Side-chain replacements in a minibinder against ribosomal protein uS9

Target, the bacterial small ribosomal subunit protein uS9: MADTLHAVGRRKEAVCRVYLKPGSGKWEINGRTIGDYFPRPALVSSIQLPFSSTDNLGKWDVQANIDGGGSTGQAGALRLAIARALVKSDETYRRRLRELGLLTRDARAVERKKPGRPKARKRFQFSKR

Starting binder, a helical protein of 80 residues: MSFLERAISILEEIDVDYYNAGEREEAFRVSDFIAELTAILDAGGLEPGDEEEEAYVRARLARNRRAYARFLRELRRRAQ

Predicted structure:
Amino acid sequence: MADTLHAVGRRKEAVCRVYLKPGSGKWEINGRTIGDYFPRPALVSSIQLPFSSTDNLGKWDVQANIDGGGSTGQAGALRLAIARALVKSDETYRRRLRELGLLTRDARAVERKKPGRPKARKRFQFSKR
Amino acid sequence: MSFLERAISILEEIDVDYYNAGEREEAFRVSDFIAELTAILDAGGLEPGDEEEEAYVRARLARNRRAYARFLRELRRRAQ
């Protein structure tokens, strides 16, 4: 039924939701292949680092939806989402991924003022932008 | 595990089930809520003692779980 793993990653304005399935290393990002979506090889290598550092290259099919930000931010969001999803598959990956900085969020992307008073009305100006 | 982390974990399972069932719009709505909670978690979590913020998150989580329960019942009825 559900071998699928899901996680969300954020970096700056970019939000990525990822779904991992056991598979052969196929990629679909917003309906495109990873090389098509991220033509810069350095970003592709960065995105794959959670897989390579845990000996998972070629073992997962990836589908991702990414909104917002520029390509560098989106690559970071995707990398974080993949790292978070892999930890769900095997908690022992957490230490290795953390040591490589792959589970560390960008603190600047979260310096927005926390909602402290407006109740229902402002909740989504925050996330829609 | 903190409350936000557990709420996110629950919502991610719901998201996956909508996704696997082809309910893309429902999966997206759940993902948006996950993204909101992730942003709060990344900012240091809920303010300690902010009962209003925590109640808001709990209420939205409960609504999502109830909607999901109805969705599962609908799927079973259609599969017969």

The site is a β-sheet face of the target (His6, Val8, Arg10, Arg17, Tyr19, Gln63, Asn65), bordered by the basic residues Arg84, Lys88 and Arg105. The binder lays its first two helices across it. All structures and binding effects here are predictions from modelled interfaces, not measurements. Each variant is built on and compared with the template, meaning the best design so far.

1. Glu12Ile and Val16Gln alter helix 1, where Glu12 forms a salt bridge with target Lys88, Val16 rests on target Thr4, and both touch target His6. The model predicts impaired binding, and the template stays. The variant cannot be placed reliably; losing a charge pair and making a hydrophobic contact polar could both contribute.

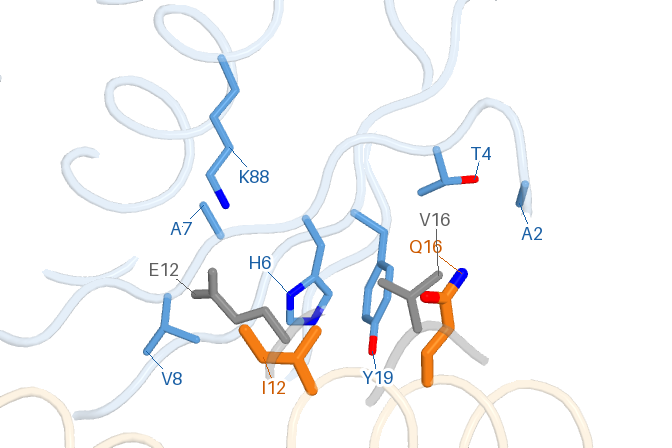
Glu12Ile and Val16Gln near target Thr4, His6 and Lys88, with old side chains gray, new ones orange and target residues blue. Dashes in these pictures mark polar contacts in a single prediction; the text goes by what most predictions agree on, which may be fewer bonds.

2. Phe28Tyr and Ile34Val change helix 2 residues that lie against target Asn65 and Val8, respectively. They make for a better predicted binder, which becomes the template. Tyr28 keeps Asn65, adds target Arg17 and Tyr19, and hydrogen-bonds to target Gln63. Val34 still meets Val8, and binder Arg24 gains a salt bridge to target Glu28. The new hydroxyl plausibly suits this polar patch, though neither replacement is tested alone.

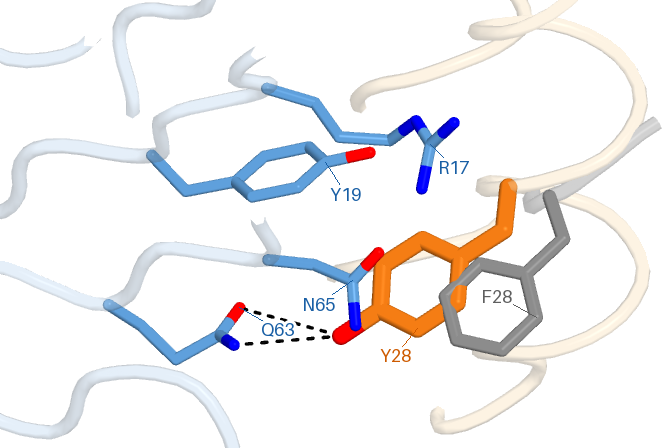
Phe28Tyr among target Arg17, Tyr19, Gln63 and Asn65.

3. Asp50Gln replaces a loop residue paired with target Lys114, and Glu52Phe a helix 3 residue with no lasting target contact. Predicted binding underperforms the template, so both are dropped. Neither new side chain engages the target, and the binder shifts, losing the bond from its Tyr28 to Gln63. That shift may matter more than the lost charge pair.

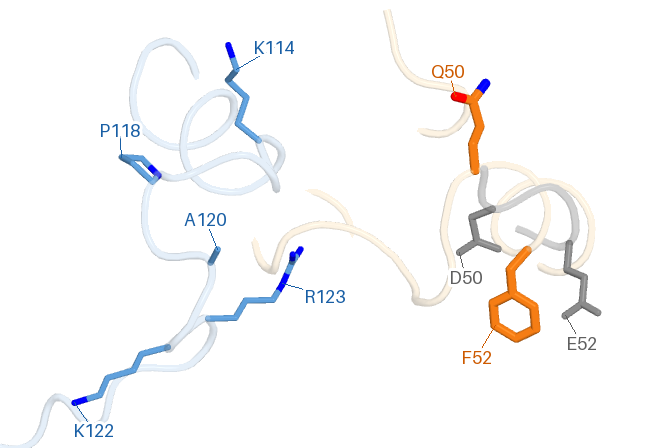
Asp50Gln and Glu52Phe near target Lys114, Pro118 and Arg123.

4. Ala27Glu, at a helix 2 position grazing target Tyr19, comes with Asp50Gln, which again removes the partner of target Lys114. The model expects binding to fall sharply, and the template stays. No dependable arrangement emerges. The previous variant's milder loss hints that Glu27 is poorly accommodated.

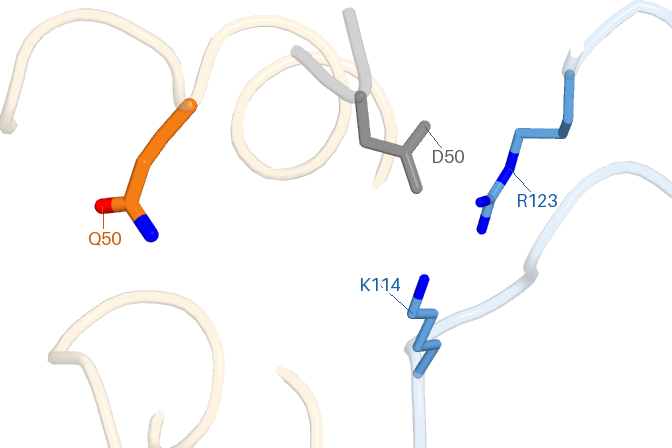
Asp50Gln near target Lys114 and Arg123, overlaid on the template's pose.

5. Ala27Leu enlarges that same residue beside target Tyr19, while Arg60His changes a helix 3 position with no steady target contact. The prediction is greatly impaired binding, and neither is kept. The docking is uncertain, but two setbacks involving larger residues suggest little room at position 27.

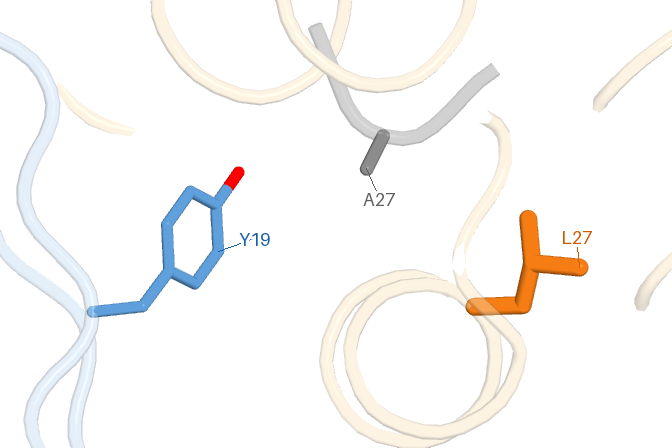
Ala27Leu beside target Tyr19, overlaid on the template's pose.

6. Asp42Trp and Glu53Gln remove two acids: Asp42 in helix 2 pairs with target Arg84 and touches Arg105, while Glu53 in helix 3 pairs with target Arg112 and touches Lys114. The result is a much worse predicted binder, which is set aside. Its position is unresolved; this basic region probably prefers a carboxylate to a bulky indole.

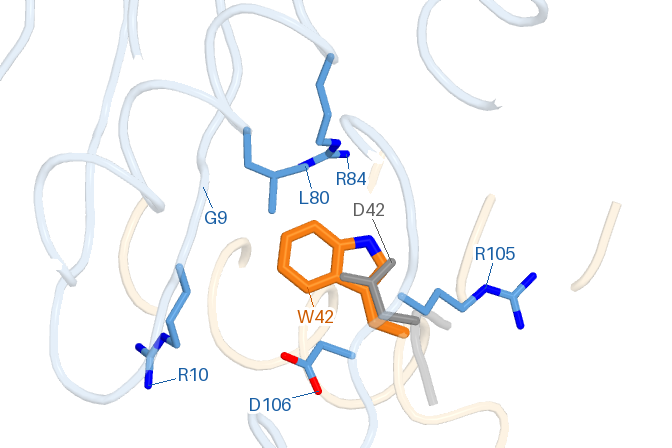
Asp42Trp among target Arg10, Arg84 and Arg105.

7. Ala35Lys and Glu36Asn sit in helix 2, where Ala35 brushes target Val8, Arg10 and Val15, and Glu36 brushes target Pro115 and Gly116. Modelled binding falls far short of the template, which stands. No clear docking results. A lysine near Arg10 could bring both crowding and repulsion.

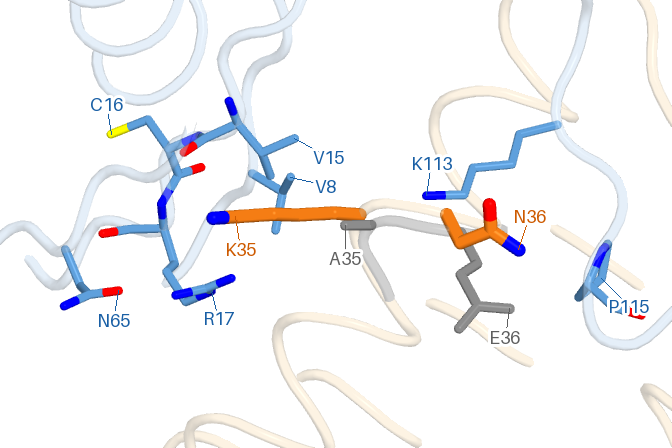
Ala35Lys and Glu36Asn near target Val8, Val15 and Pro115, overlaid on the template's pose.

8. Arg24Lys changes a helix 2 residue contacting target Glu28 and Gln63, and Glu53Leu removes the partner of target Arg112. Binding is expected to drop steeply, so both are discarded. The model finds no trustworthy placement. Lysine keeps the charge but lacks arginine's broad hydrogen-bonding group, and leucine cannot form a salt bridge; either might matter.

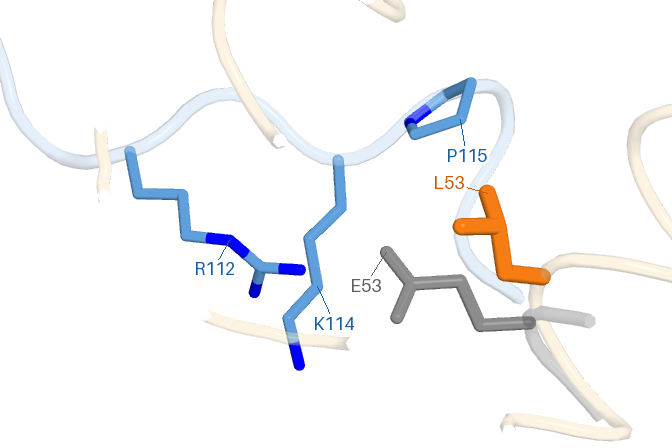
Glu53Leu near target Arg112, Lys114 and Pro115, overlaid on the template's pose.

9. Asp15Lys and Tyr19Glu alter helix 1. Asp15 hydrogen-bonds to target His6 and Tyr19, while the binder's Tyr19 lies against target Tyr19 and bonds to Gln63. The model gives severely impaired binding, leaving the template unchanged. The complex is ill-defined, plausibly because a hydrogen-bond acceptor and an aromatic contact disappear together.

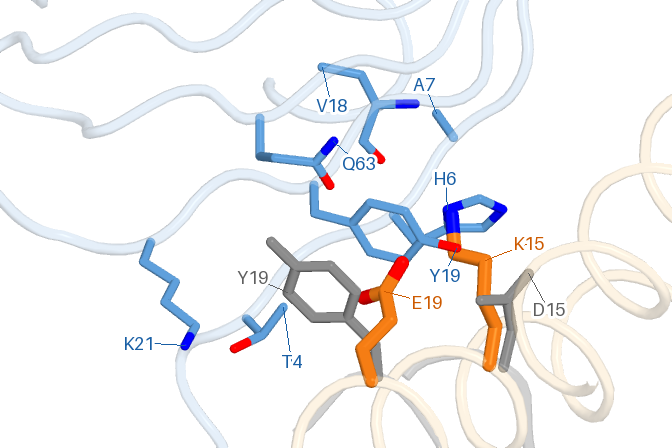
Asp15Lys and Tyr19Glu facing target His6, Tyr19 and Gln63, overlaid on the template's pose.

10. Tyr19Trp changes the same binder ring beside target Tyr19 and Gln63, and Ile40Ala trims a helix 2 contact with target Pro115. This makes a far worse predicted binder, and neither carries forward. With no reliable structure, one guess is that aromaticity alone cannot replace tyrosine's shape and hydroxyl.

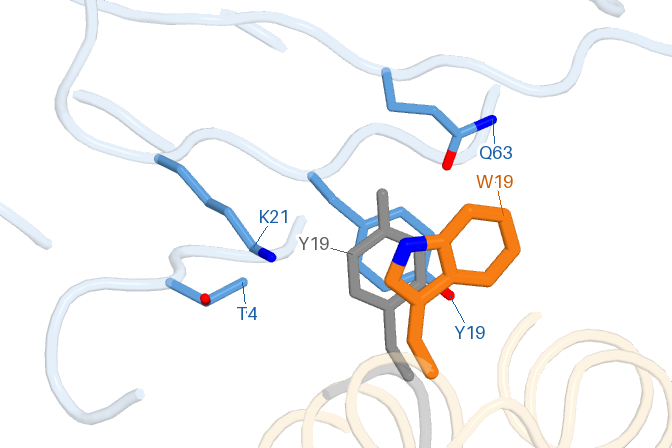
Tyr19Trp near target Thr4, Tyr19 and Gln63, overlaid on the template's pose.

11. Ala39Pro changes a helix 2 residue resting on target Arg10, and Asp50Asn neutralizes the partner of target Lys114. Predicted binding outperforms the template, and both are adopted. Pro39 still meets Arg10, while Asn50 makes no lasting contact. The binder shifts, gaining a backbone hydrogen bond from its Ala35 to Arg10 and giving up contacts with target Arg112. Proline usually strains a helix, so the benefit may come from repositioning. The Asp50 salt bridge appears dispensable.

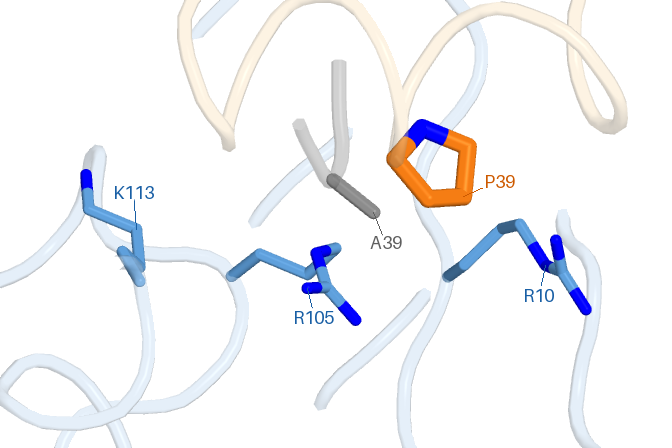
Ala39Pro near target Arg10, Arg105 and Lys113.

12. Glu12Ala removes the side chain contacting target His6 and Lys88, and Ala35Tyr enlarges a residue now tucked against target Arg10. The model expects a steep fall in binding, and the template stays. The placement is doubtful; a lost salt bridge and a ring in a tight space are both possible causes.

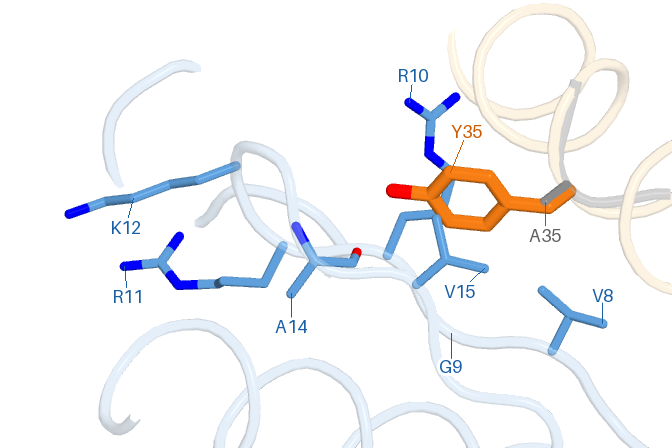
Ala35Tyr near target Val8, Arg10 and Val15, overlaid on the template's pose.

13. Tyr28Leu replaces the ring contacting target Arg17, Tyr19, Gln63 and Asn65, and Ala35Glu puts an acid beside target Arg10. Computed binding is heavily impaired, so neither is retained. No convincing complex forms. Leucine lacks the flat face and hydroxyl, and glutamate may be too large despite its complementary charge.

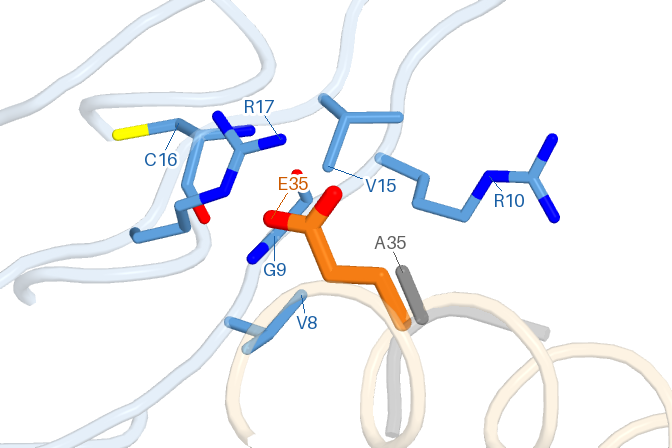
Ala35Glu near target Val8, Arg10 and Val15, overlaid on the template's pose.

14. Glu12Asp shortens the acid touching target His6 and Lys88, while Leu37Phe changes a helix 2 residue without steady target contact. The pair makes a worse predicted binder and is dropped. Asp12 keeps the Lys88 salt bridge but loses His6, Phe37 adds no contact, and the binder shifts. Glutamate's reach may matter alongside its charge.

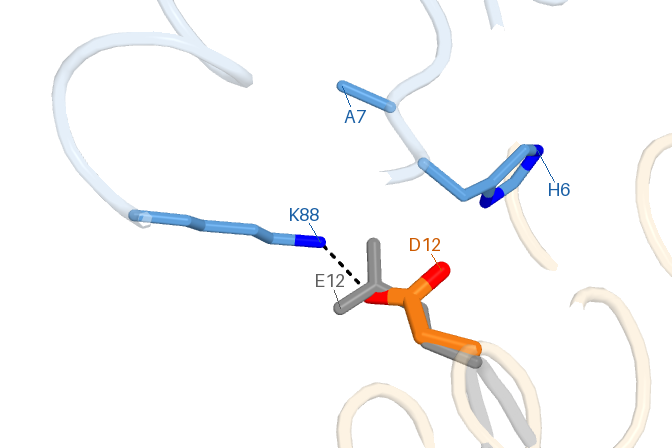
Glu12Asp near target His6, Ala7 and Lys88.

15. Asp15Gln replaces the hydrogen-bond partner of target His6 and Tyr19, and Glu53Trp a residue that no longer holds the target. Modelled binding trails the template by a wide margin, and the template remains. The binder's position is uncertain, but both replacements tried for Asp15 are consistent with a need for a short carboxylate.

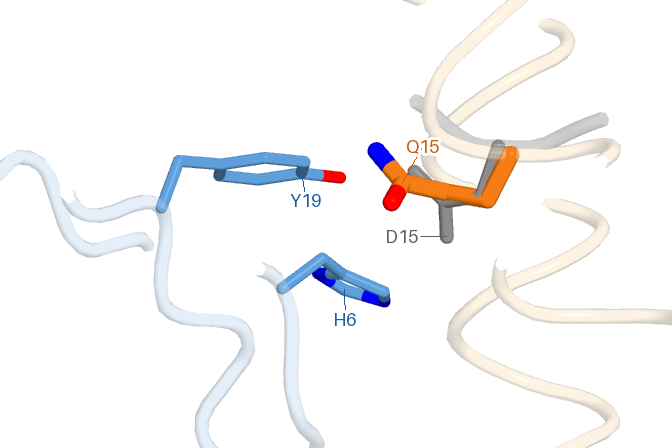
Asp15Gln beside target His6 and Tyr19, overlaid on the template's pose.

16. Thr38Tyr enlarges a helix 2 residue that only skims target Arg84, and Pro39Ala restores the original residue beside target Arg10. The model expects binding to rise greatly, and this becomes the template. Tyr38 lies against target Val8 and Arg84, while Ala39 only grazes Arg10. As the binder shifts, its Glu12 bonds to the Val8 backbone, Tyr28 gains a backbone hydrogen bond with Arg17, and Ala35 settles on Val15. Losses include the Ala35 bond to Arg10 and the Asp42 salt bridge to Arg84. The ring probably fills space that threonine leaves empty, though removing proline may also help.

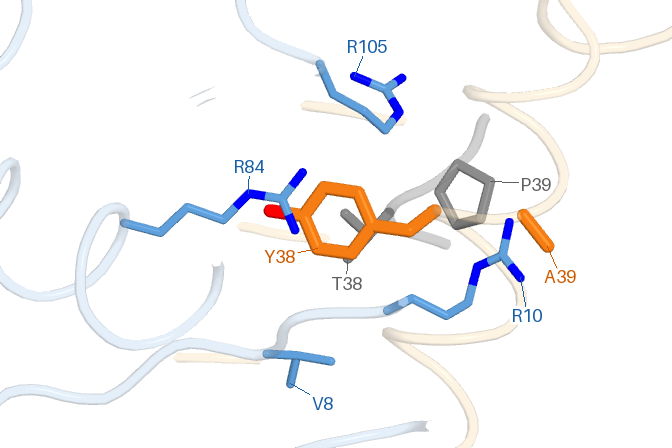
Thr38Tyr and Pro39Ala near target Val8, Arg10, Arg84 and Arg105.

17. Arg24Lys changes a residue now only brushing target Glu28 and Gln63, and Ala35Asp replaces the methyl resting on target Val15. Predicted binding is greatly impaired, and the template stays. The binder docks differently, with Lys24 grazing target Asp67, and Asp35 touching target Arg10 and pairing with Arg84 and Arg105. These salt bridges apparently do not compensate for losing the earlier fit.

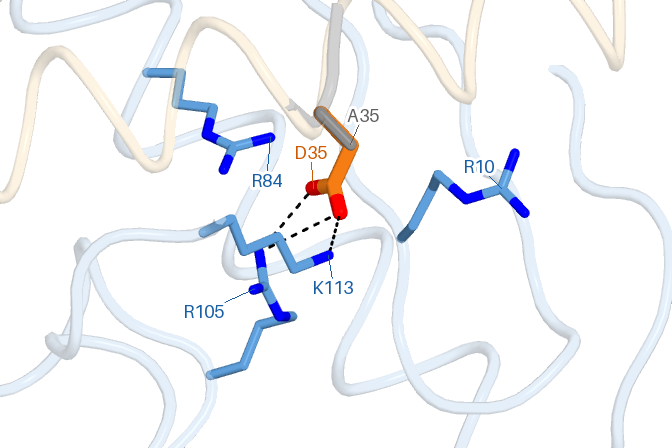
Ala35Asp near target Arg10, Arg84 and Arg105, with the previous binder overlaid on the new pose.

Variant 16 is the best design overall, carrying Phe28Tyr, Ile34Val, Thr38Tyr and Asp50Asn. Its interface is confidently modelled, and its predicted binding is far better than the start's.

Final sequence: MSFLERAISILEEIDVDYYNAGEREEAYRVSDFVAELYAILDAGGLEPGNEEEEAYVRARLARNRRAYARFLRELRRRAQ

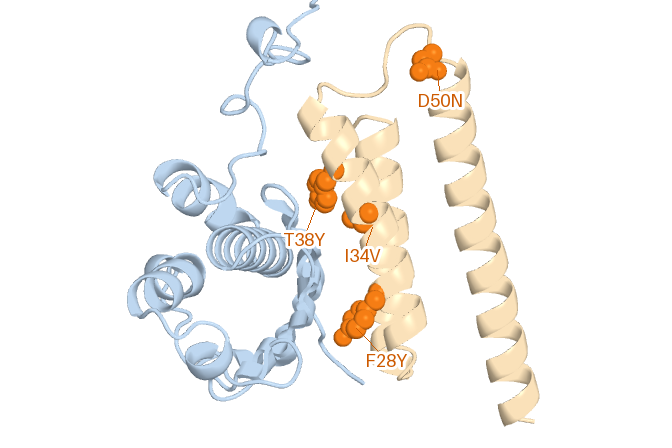
The final complex, with the target pale blue, the binder pale orange and side chains differing from the start as orange spheres.

On helix 1, the predictions favor a long acid at binder position 12 for target His6 and Lys88, and a short one at 15 for target His6 and Tyr19. Beside them sit a small hydrophobic residue at 16 and a tyrosine at 19 that bonds to target Gln63. On helix 2, they favor tyrosines at 28, over target Arg17, Tyr19 and Asn65, and at 38, against target Val8 and Arg84. Binder Val34 and Ala35 cover target Val8 and Val15, while Asp32 pairs with target Arg17, and Asp42 with Arg10 and Arg105.

The predictions argue against anything larger than alanine at 27 or 35, against removing the acids at 12, 15 and 42, and against trading close packing for extra salt bridges. Because every variant carries two replacements, these preferences remain inferences.